Biochemist: The target is a bacterial FHA domain-containing protein.

Target sequence: MWTLVVRKSPSLRAGAAFSFSTGAHALAGRAPETDIHLDDTFVSSKHALFEATPAGLQVEDLRSTNGTQVNGADISGARVLLPGDRVEIGDTVFEVEVR

Starting nanobody: EVQLQASGGGLVQAGGSLRLSCAASGSDYRLVSVAWYRQSPGKERELVAKSNYIYNYPADSVKGRFTISNDAAKNTVDLQMNSLKPEDTAVYYCNAKLKDLDEDEGDYVFVWGQGTQVTVSS

Structural biologist: Every structure and binding effect discussed here is computed, not measured.

Biochemist: Numbering each chain sequentially, the first candidate is N95→Y in the binder's CDR3. What does it do?

Structural biologist: N95 rests against target H25 and hydrogen-bonds to its backbone. The mutation is predicted to be advantageous, making this the parent. Tyrosine keeps both interactions and reaches target A24, probably because its ring covers more surface. Nearby, binder Y37 leaves target H25, while binder V111 meets target S21.

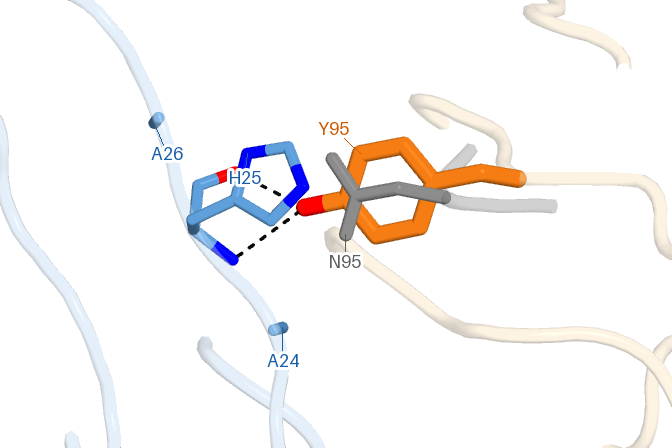
N95→Y beside target A24, H25 and A26, with the old side chain gray, the new one orange and the target blue. Here and below, any dashes link polar atoms that lie close in one sampled model; the text goes by what most predictions agree on, which may be fewer bonds.

Biochemist: What about Y57→R in CDR2?

Structural biologist: Y57 lies against target E33. Predicted binding is about the same, so the parent stays. Arginine forms no lasting contact despite the nearby acid, but binder Y55 now touches that glutamate and may compensate.

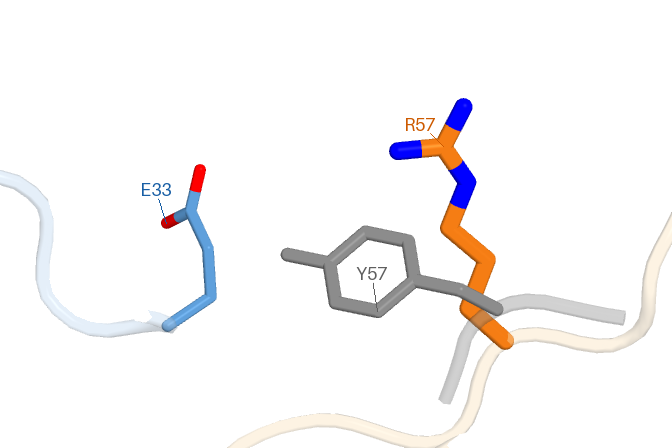
Y57→R near target E33.

Biochemist: Suppose we combine Y95→T, D107→R and F110→T in CDR3.

Structural biologist: Y95 covers target A24 and H25, and D107 hydrogen-bonds to the target's A17 backbone. F110 nestles among target F18, F20, A26, D35 and I36, its backbone pairing with S19 and S21. This candidate is far less likely to bind, by the model. The nanobody docks differently, neither threonine holds a contact, and R107 only grazes target F42, T65 and N66. Losing two aromatic rings plausibly undoes the original fit, though no single mutation can be blamed.

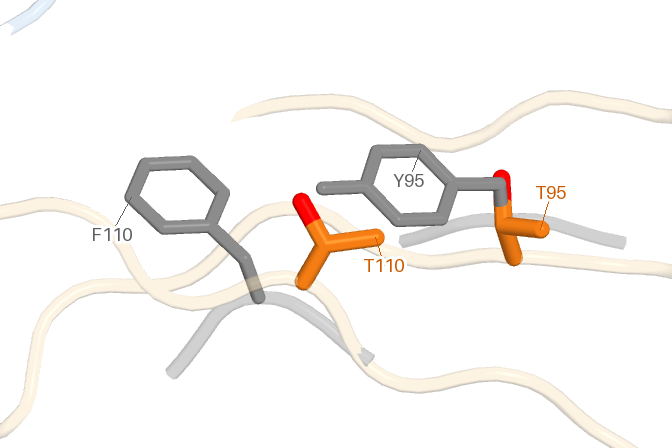
F110→T and Y95→T, with the parent overlaid on the candidate's pose and no target residue close enough to draw.

Biochemist: And K50→R in CDR2 with Y95→R?

Structural biologist: K50 forms a salt bridge with target D35, and Y95 sits on target A24 and H25. The pair is predicted to be severely damaging. R50 contacts target E33 instead, while R95 keeps H25, loses A24 and takes over the bridge to D35. That relocated bridge apparently cannot replace the lysine and ring together.

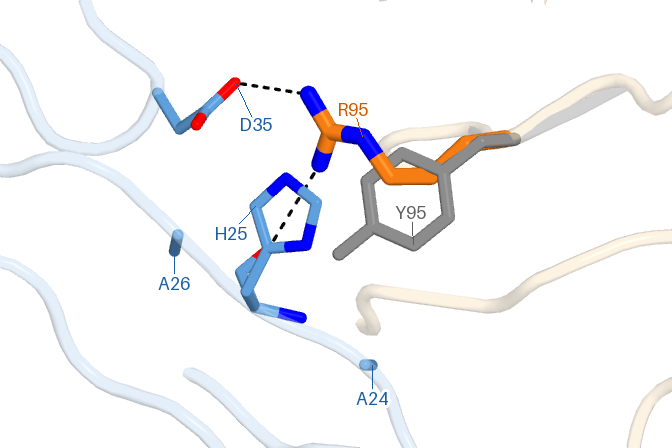
Y95→R with target A24, H25, A26 and D35.

Biochemist: How do Y57→S, Y95→I and G106→H fare?

Structural biologist: The tyrosines touch their usual target partners, E33 for Y57 and A24 and H25 for Y95. G106, in CDR3, skims target R13, A16 and A17. Predicted binding is much weaker. H106 gains contact with all three, but S57 has no steady partner, and I95 loses target A24 and the hydrogen bond to H25. I suspect the missing ring at 95, without being able to isolate it.

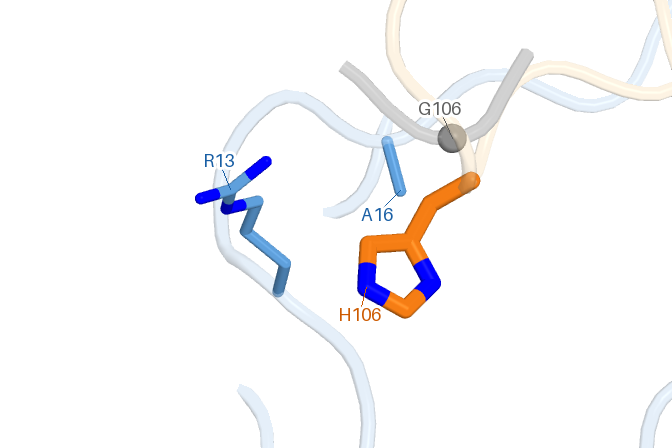
G106→H beside target R13 and A16.

Biochemist: What happens with D104→S and E105→Y in CDR3?

Structural biologist: D104 brushes target R13, while E105 holds it through a salt bridge and a backbone hydrogen bond. The mutations are predicted to be tolerated, with no gain, so the parent stands. The S104 backbone now bonds to R13, and Y105 lightly touches target G15 and A17. The salt bridge seems dispensable, perhaps because water competes for such charges.

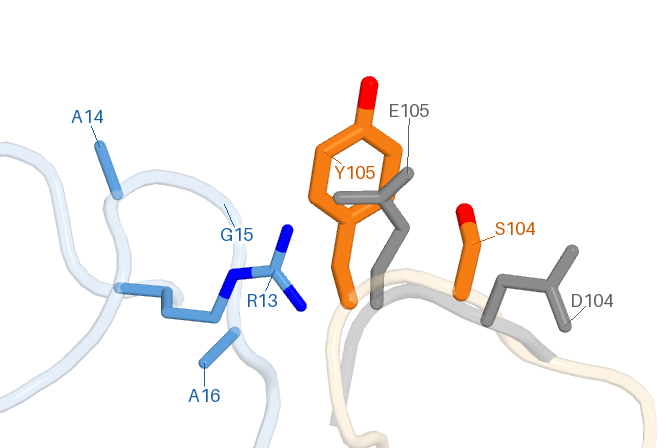
E105→Y and D104→S near target R13, A14, G15 and A16.

Biochemist: Take D102→N, D107→I and V109→L, also in CDR3.

Structural biologist: D102 has no stable partner, D107 bonds to the target's A17 backbone, and V109 only just reaches target M1, S19 and S21. This is expected to be a stronger binder, and all three mutations carry forward. N102 still makes no steady contact, but I107 rests on target A17 and L109 on M1 and S19. The binder's F110 backbone also regains a hydrogen bond to target S21. Larger nonpolar side chains probably cover this strand better, although the credit is shared.

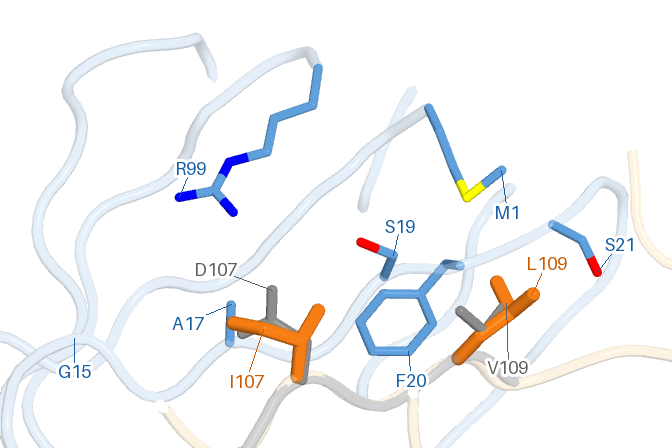
D107→I and V109→L with target residues including M1, A17, S19 and S21.

Biochemist: What does K50→Y do alone?

Structural biologist: In this parent, K50 bridges to target D35 and hydrogen-bonds to the E33 backbone. The candidate is a poorer predicted binder. Tyrosine keeps the hydrogen bond and leans on E33, but has no charge to offer D35, which suggests that the salt bridge matters.

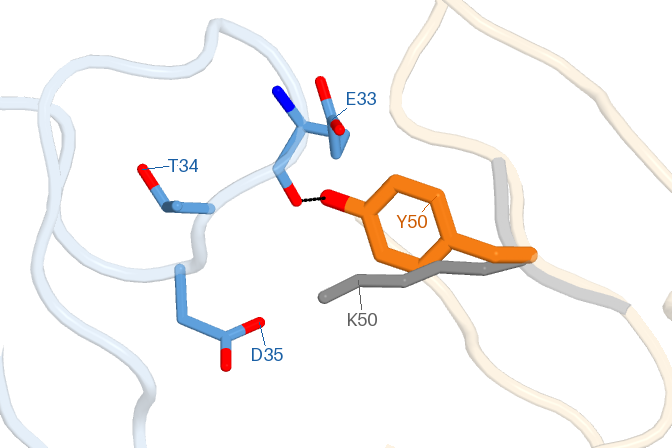
K50→Y beside target E33, T34 and D35.

Biochemist: And V111→T in CDR3?

Structural biologist: V111 sits against target S21. Predicted binding is essentially unchanged, and valine stays. The threonine hydrogen-bonds to that serine, while the binder's F110 backbone stops doing so, which may be an even trade.

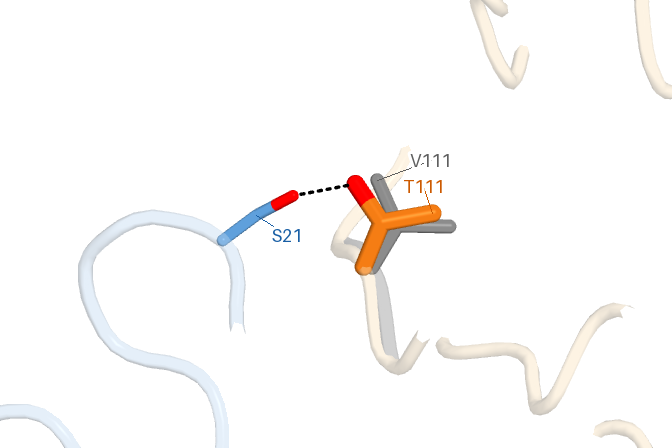
V111→T next to target S21.

Biochemist: How about Y55→F in CDR2, with Y95→N and I107→L?

Structural biologist: Y55 touches target P32, Y95 covers A24 and H25, and I107 lies on A17. By the model, this one is less likely to bind. L107 keeps its partner, but F55 loses steady contact and N95 hardly reaches target H25. Reversing the earlier gain at 95 is a likely contributor.

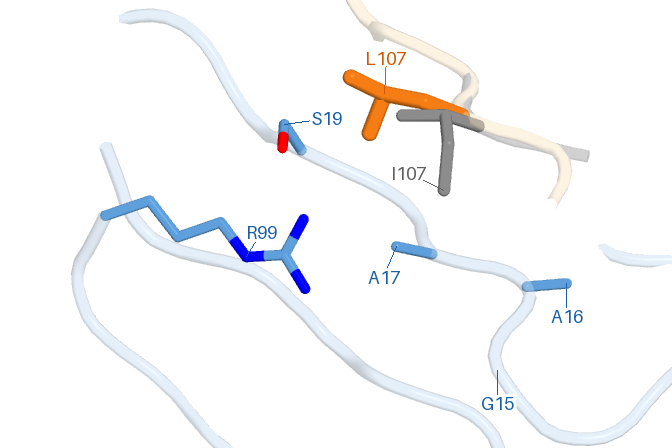
I107→L near target G15, A16, A17, S19 and R99.

Biochemist: What about F110→R by itself?

Structural biologist: F110 fills the largely nonpolar pocket around target F18, F20, A26 and I36, and its backbone pairs with S19 and S21. The result is a far poorer predicted binder. The nanobody shifts to another pose, where arginine bonds to the target's N66 backbone. With just one mutation involved, I infer that the phenylalanine anchors the interface and a charged chain cannot stand in for it.

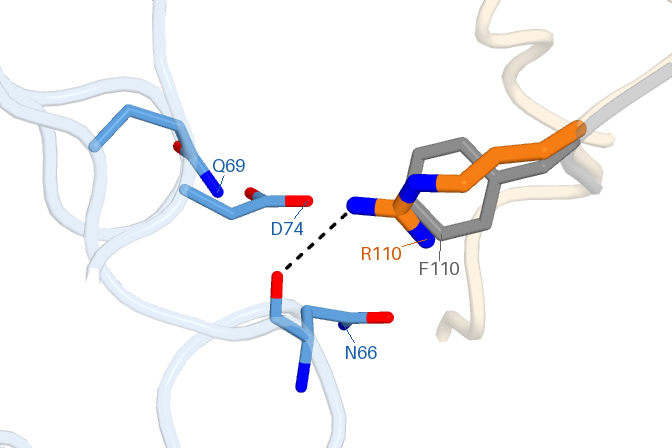
F110→R near target N66, Q69 and D74, with the parent overlaid on the candidate's pose.

Biochemist: And G106→K with F110→I?

Structural biologist: G106 pairs backbone to backbone with target A17, and F110 occupies its pocket. This is expected to be a much weaker binder. No reliable pose emerges, so contacts cannot explain the result. A branched isoleucine may fill the pocket less well than a flat ring, but the lysine could also contribute.

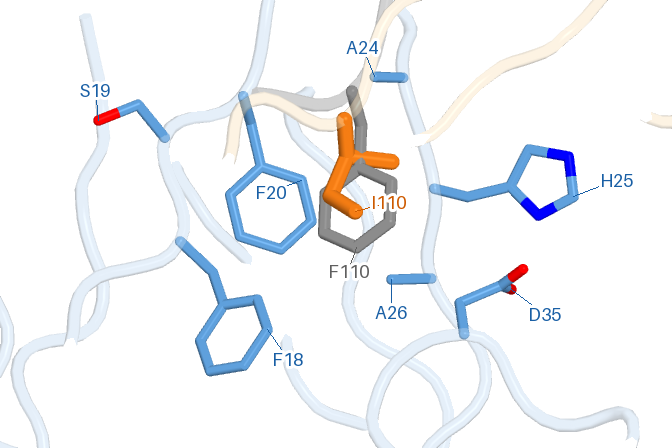
F110→I among target F18, S19, F20, A24, H25, A26 and D35.

Biochemist: Consider Y95→N, E105→I and L109→V.

Structural biologist: Y95 rests on target A24 and H25, E105 now pairs with the target's A16 backbone, and L109 touches M1 and S19. Together they are predicted to be damaging. I105 spreads over target R13, G15 and A16, but N95 only brushes H25 and V109 loses M1. Shortening those two side chains probably costs more than the isoleucine adds.

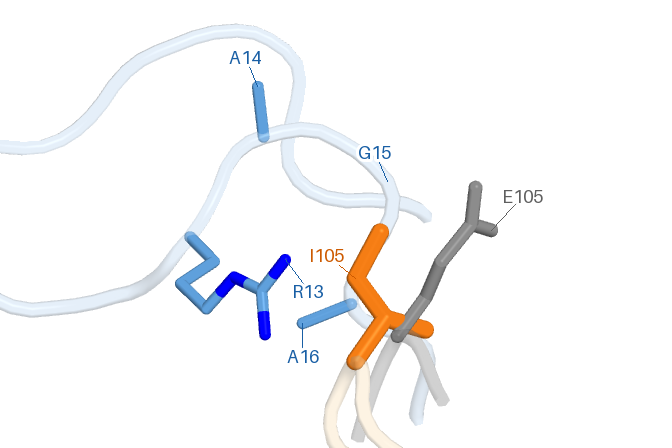
E105→I with target R13, A14, G15 and A16.

Biochemist: What if F110→R comes with V111→Y?

Structural biologist: F110 is seated by target F18 and F20, and V111 touches target S21. Predicted binding falls sharply. The pose changes again, with R110 bonded to the target's N66 backbone and Y111 lacking a steady partner. A ring next door does not seem to rescue the lost anchor.

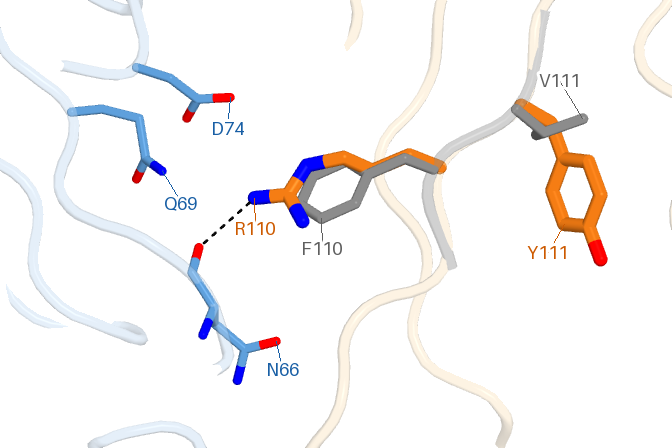
F110→R and V111→Y near target N66, Q69 and D74, with the parent overlaid on the candidate's pose.

Biochemist: How do Y57→L, Y95→F and L109→F compare?

Structural biologist: Y57 contacts target E33, Y95 contacts A24 and H25, and L109 contacts M1 and S19. This set is predicted to be tolerated, and the parent is kept. L57 loses its partner, but both phenylalanines retain theirs. F95 lacks the hydrogen bond to target H25, suggesting that the ring matters more than the hydroxyl.

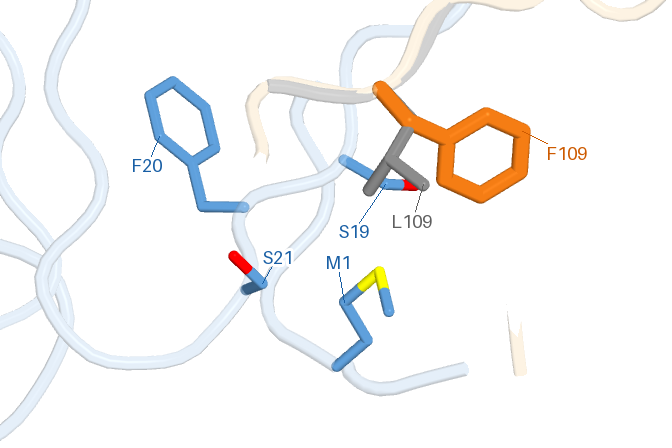
L109→F beside target M1, S19, F20 and S21.

Biochemist: What about Y57→F with G106→E?

Structural biologist: Y57 lies on target E33, and G106 pairs with the target's A17 backbone. Predicted binding is stronger, so this becomes the parent. F57 touches target P32 as well as E33, and E106 keeps the backbone pairing while resting on target A16. Either added contact could be responsible. The glutamate forms no salt bridge, so it may simply supply surface that glycine lacks.

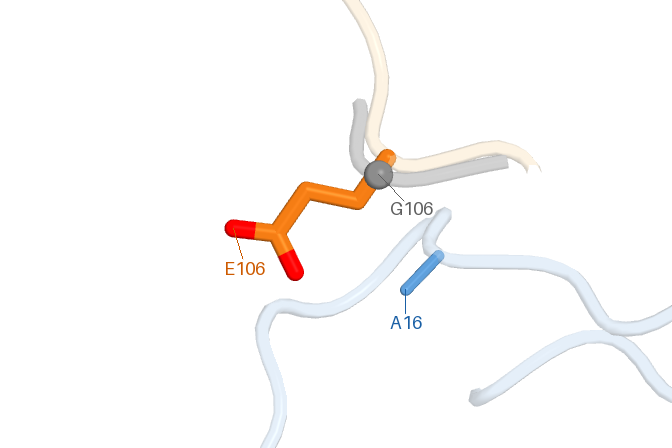
G106→E next to target A16.

Biochemist: And Y55→Q, F57→Y and Y108→M?

Structural biologist: Y55 grazes target P32, and F57 covers P32 and E33. Y108, in CDR3, lies on target F18 and pairs with the A17 and S19 backbone. This is expected to be a weaker binder, so the parent stays. M108 preserves those interactions, but neither Q55 nor Y57 holds target P32. That loss may matter, as may removing a ring from beside target F18.

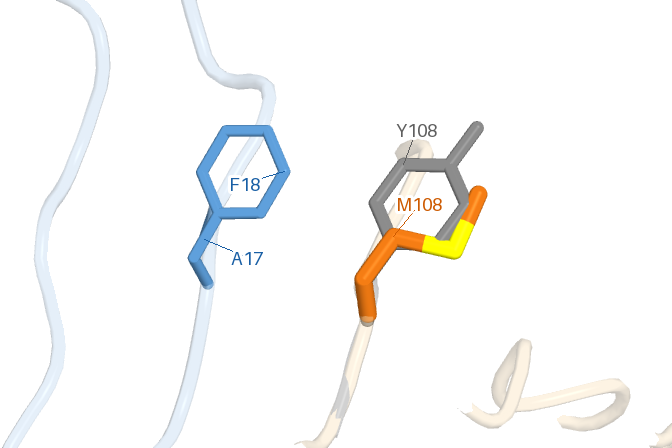
Y108→M with target A17 and F18.

Biochemist: Which design comes out best overall?

Structural biologist: The one carrying Y57→F, N95→Y, D102→N, G106→E, D107→I and V109→L. It is a far better predicted binder than the starting nanobody, and its interface is modelled with confidence.

Final sequence: EVQLQASGGGLVQAGGSLRLSCAASGSDYRLVSVAWYRQSPGKERELVAKSNYIYNFPADSVKGRFTISNDAAKNTVDLQMNSLKPEDTAVYYCYAKLKDLNEDEEIYLFVWGQGTQVTVSS

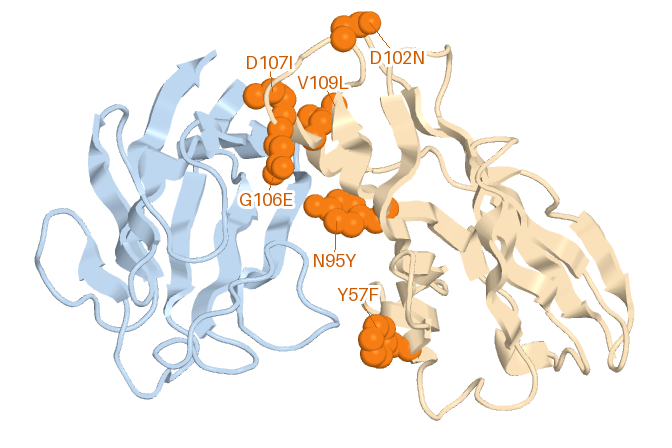
The final complex, with the target pale blue, the binder pale orange and the side chains that differ from the start as orange spheres.

Biochemist: So what does this target want from a binder?

Structural biologist: The predictions favor a CDR3 whose backbone, at 106, 108 and 110, pairs with the target strand from A17 to S21. Binder F110 anchors it among target F18, F20, A26 and I36. They also favor an aromatic ring at binder 95 over target A24 and H25, and lysine at binder 50 facing target D35.

Nonpolar side chains at binder 107 and 109 appear helpful, as do F57 against target P32 and E106 against target A16, though each arrived with other mutations. Binder positions 104, 105 and 111 look more permissive. The predictions argue against replacing F110, especially with a charged residue, giving up the ring at 95, or losing the salt bridge from K50.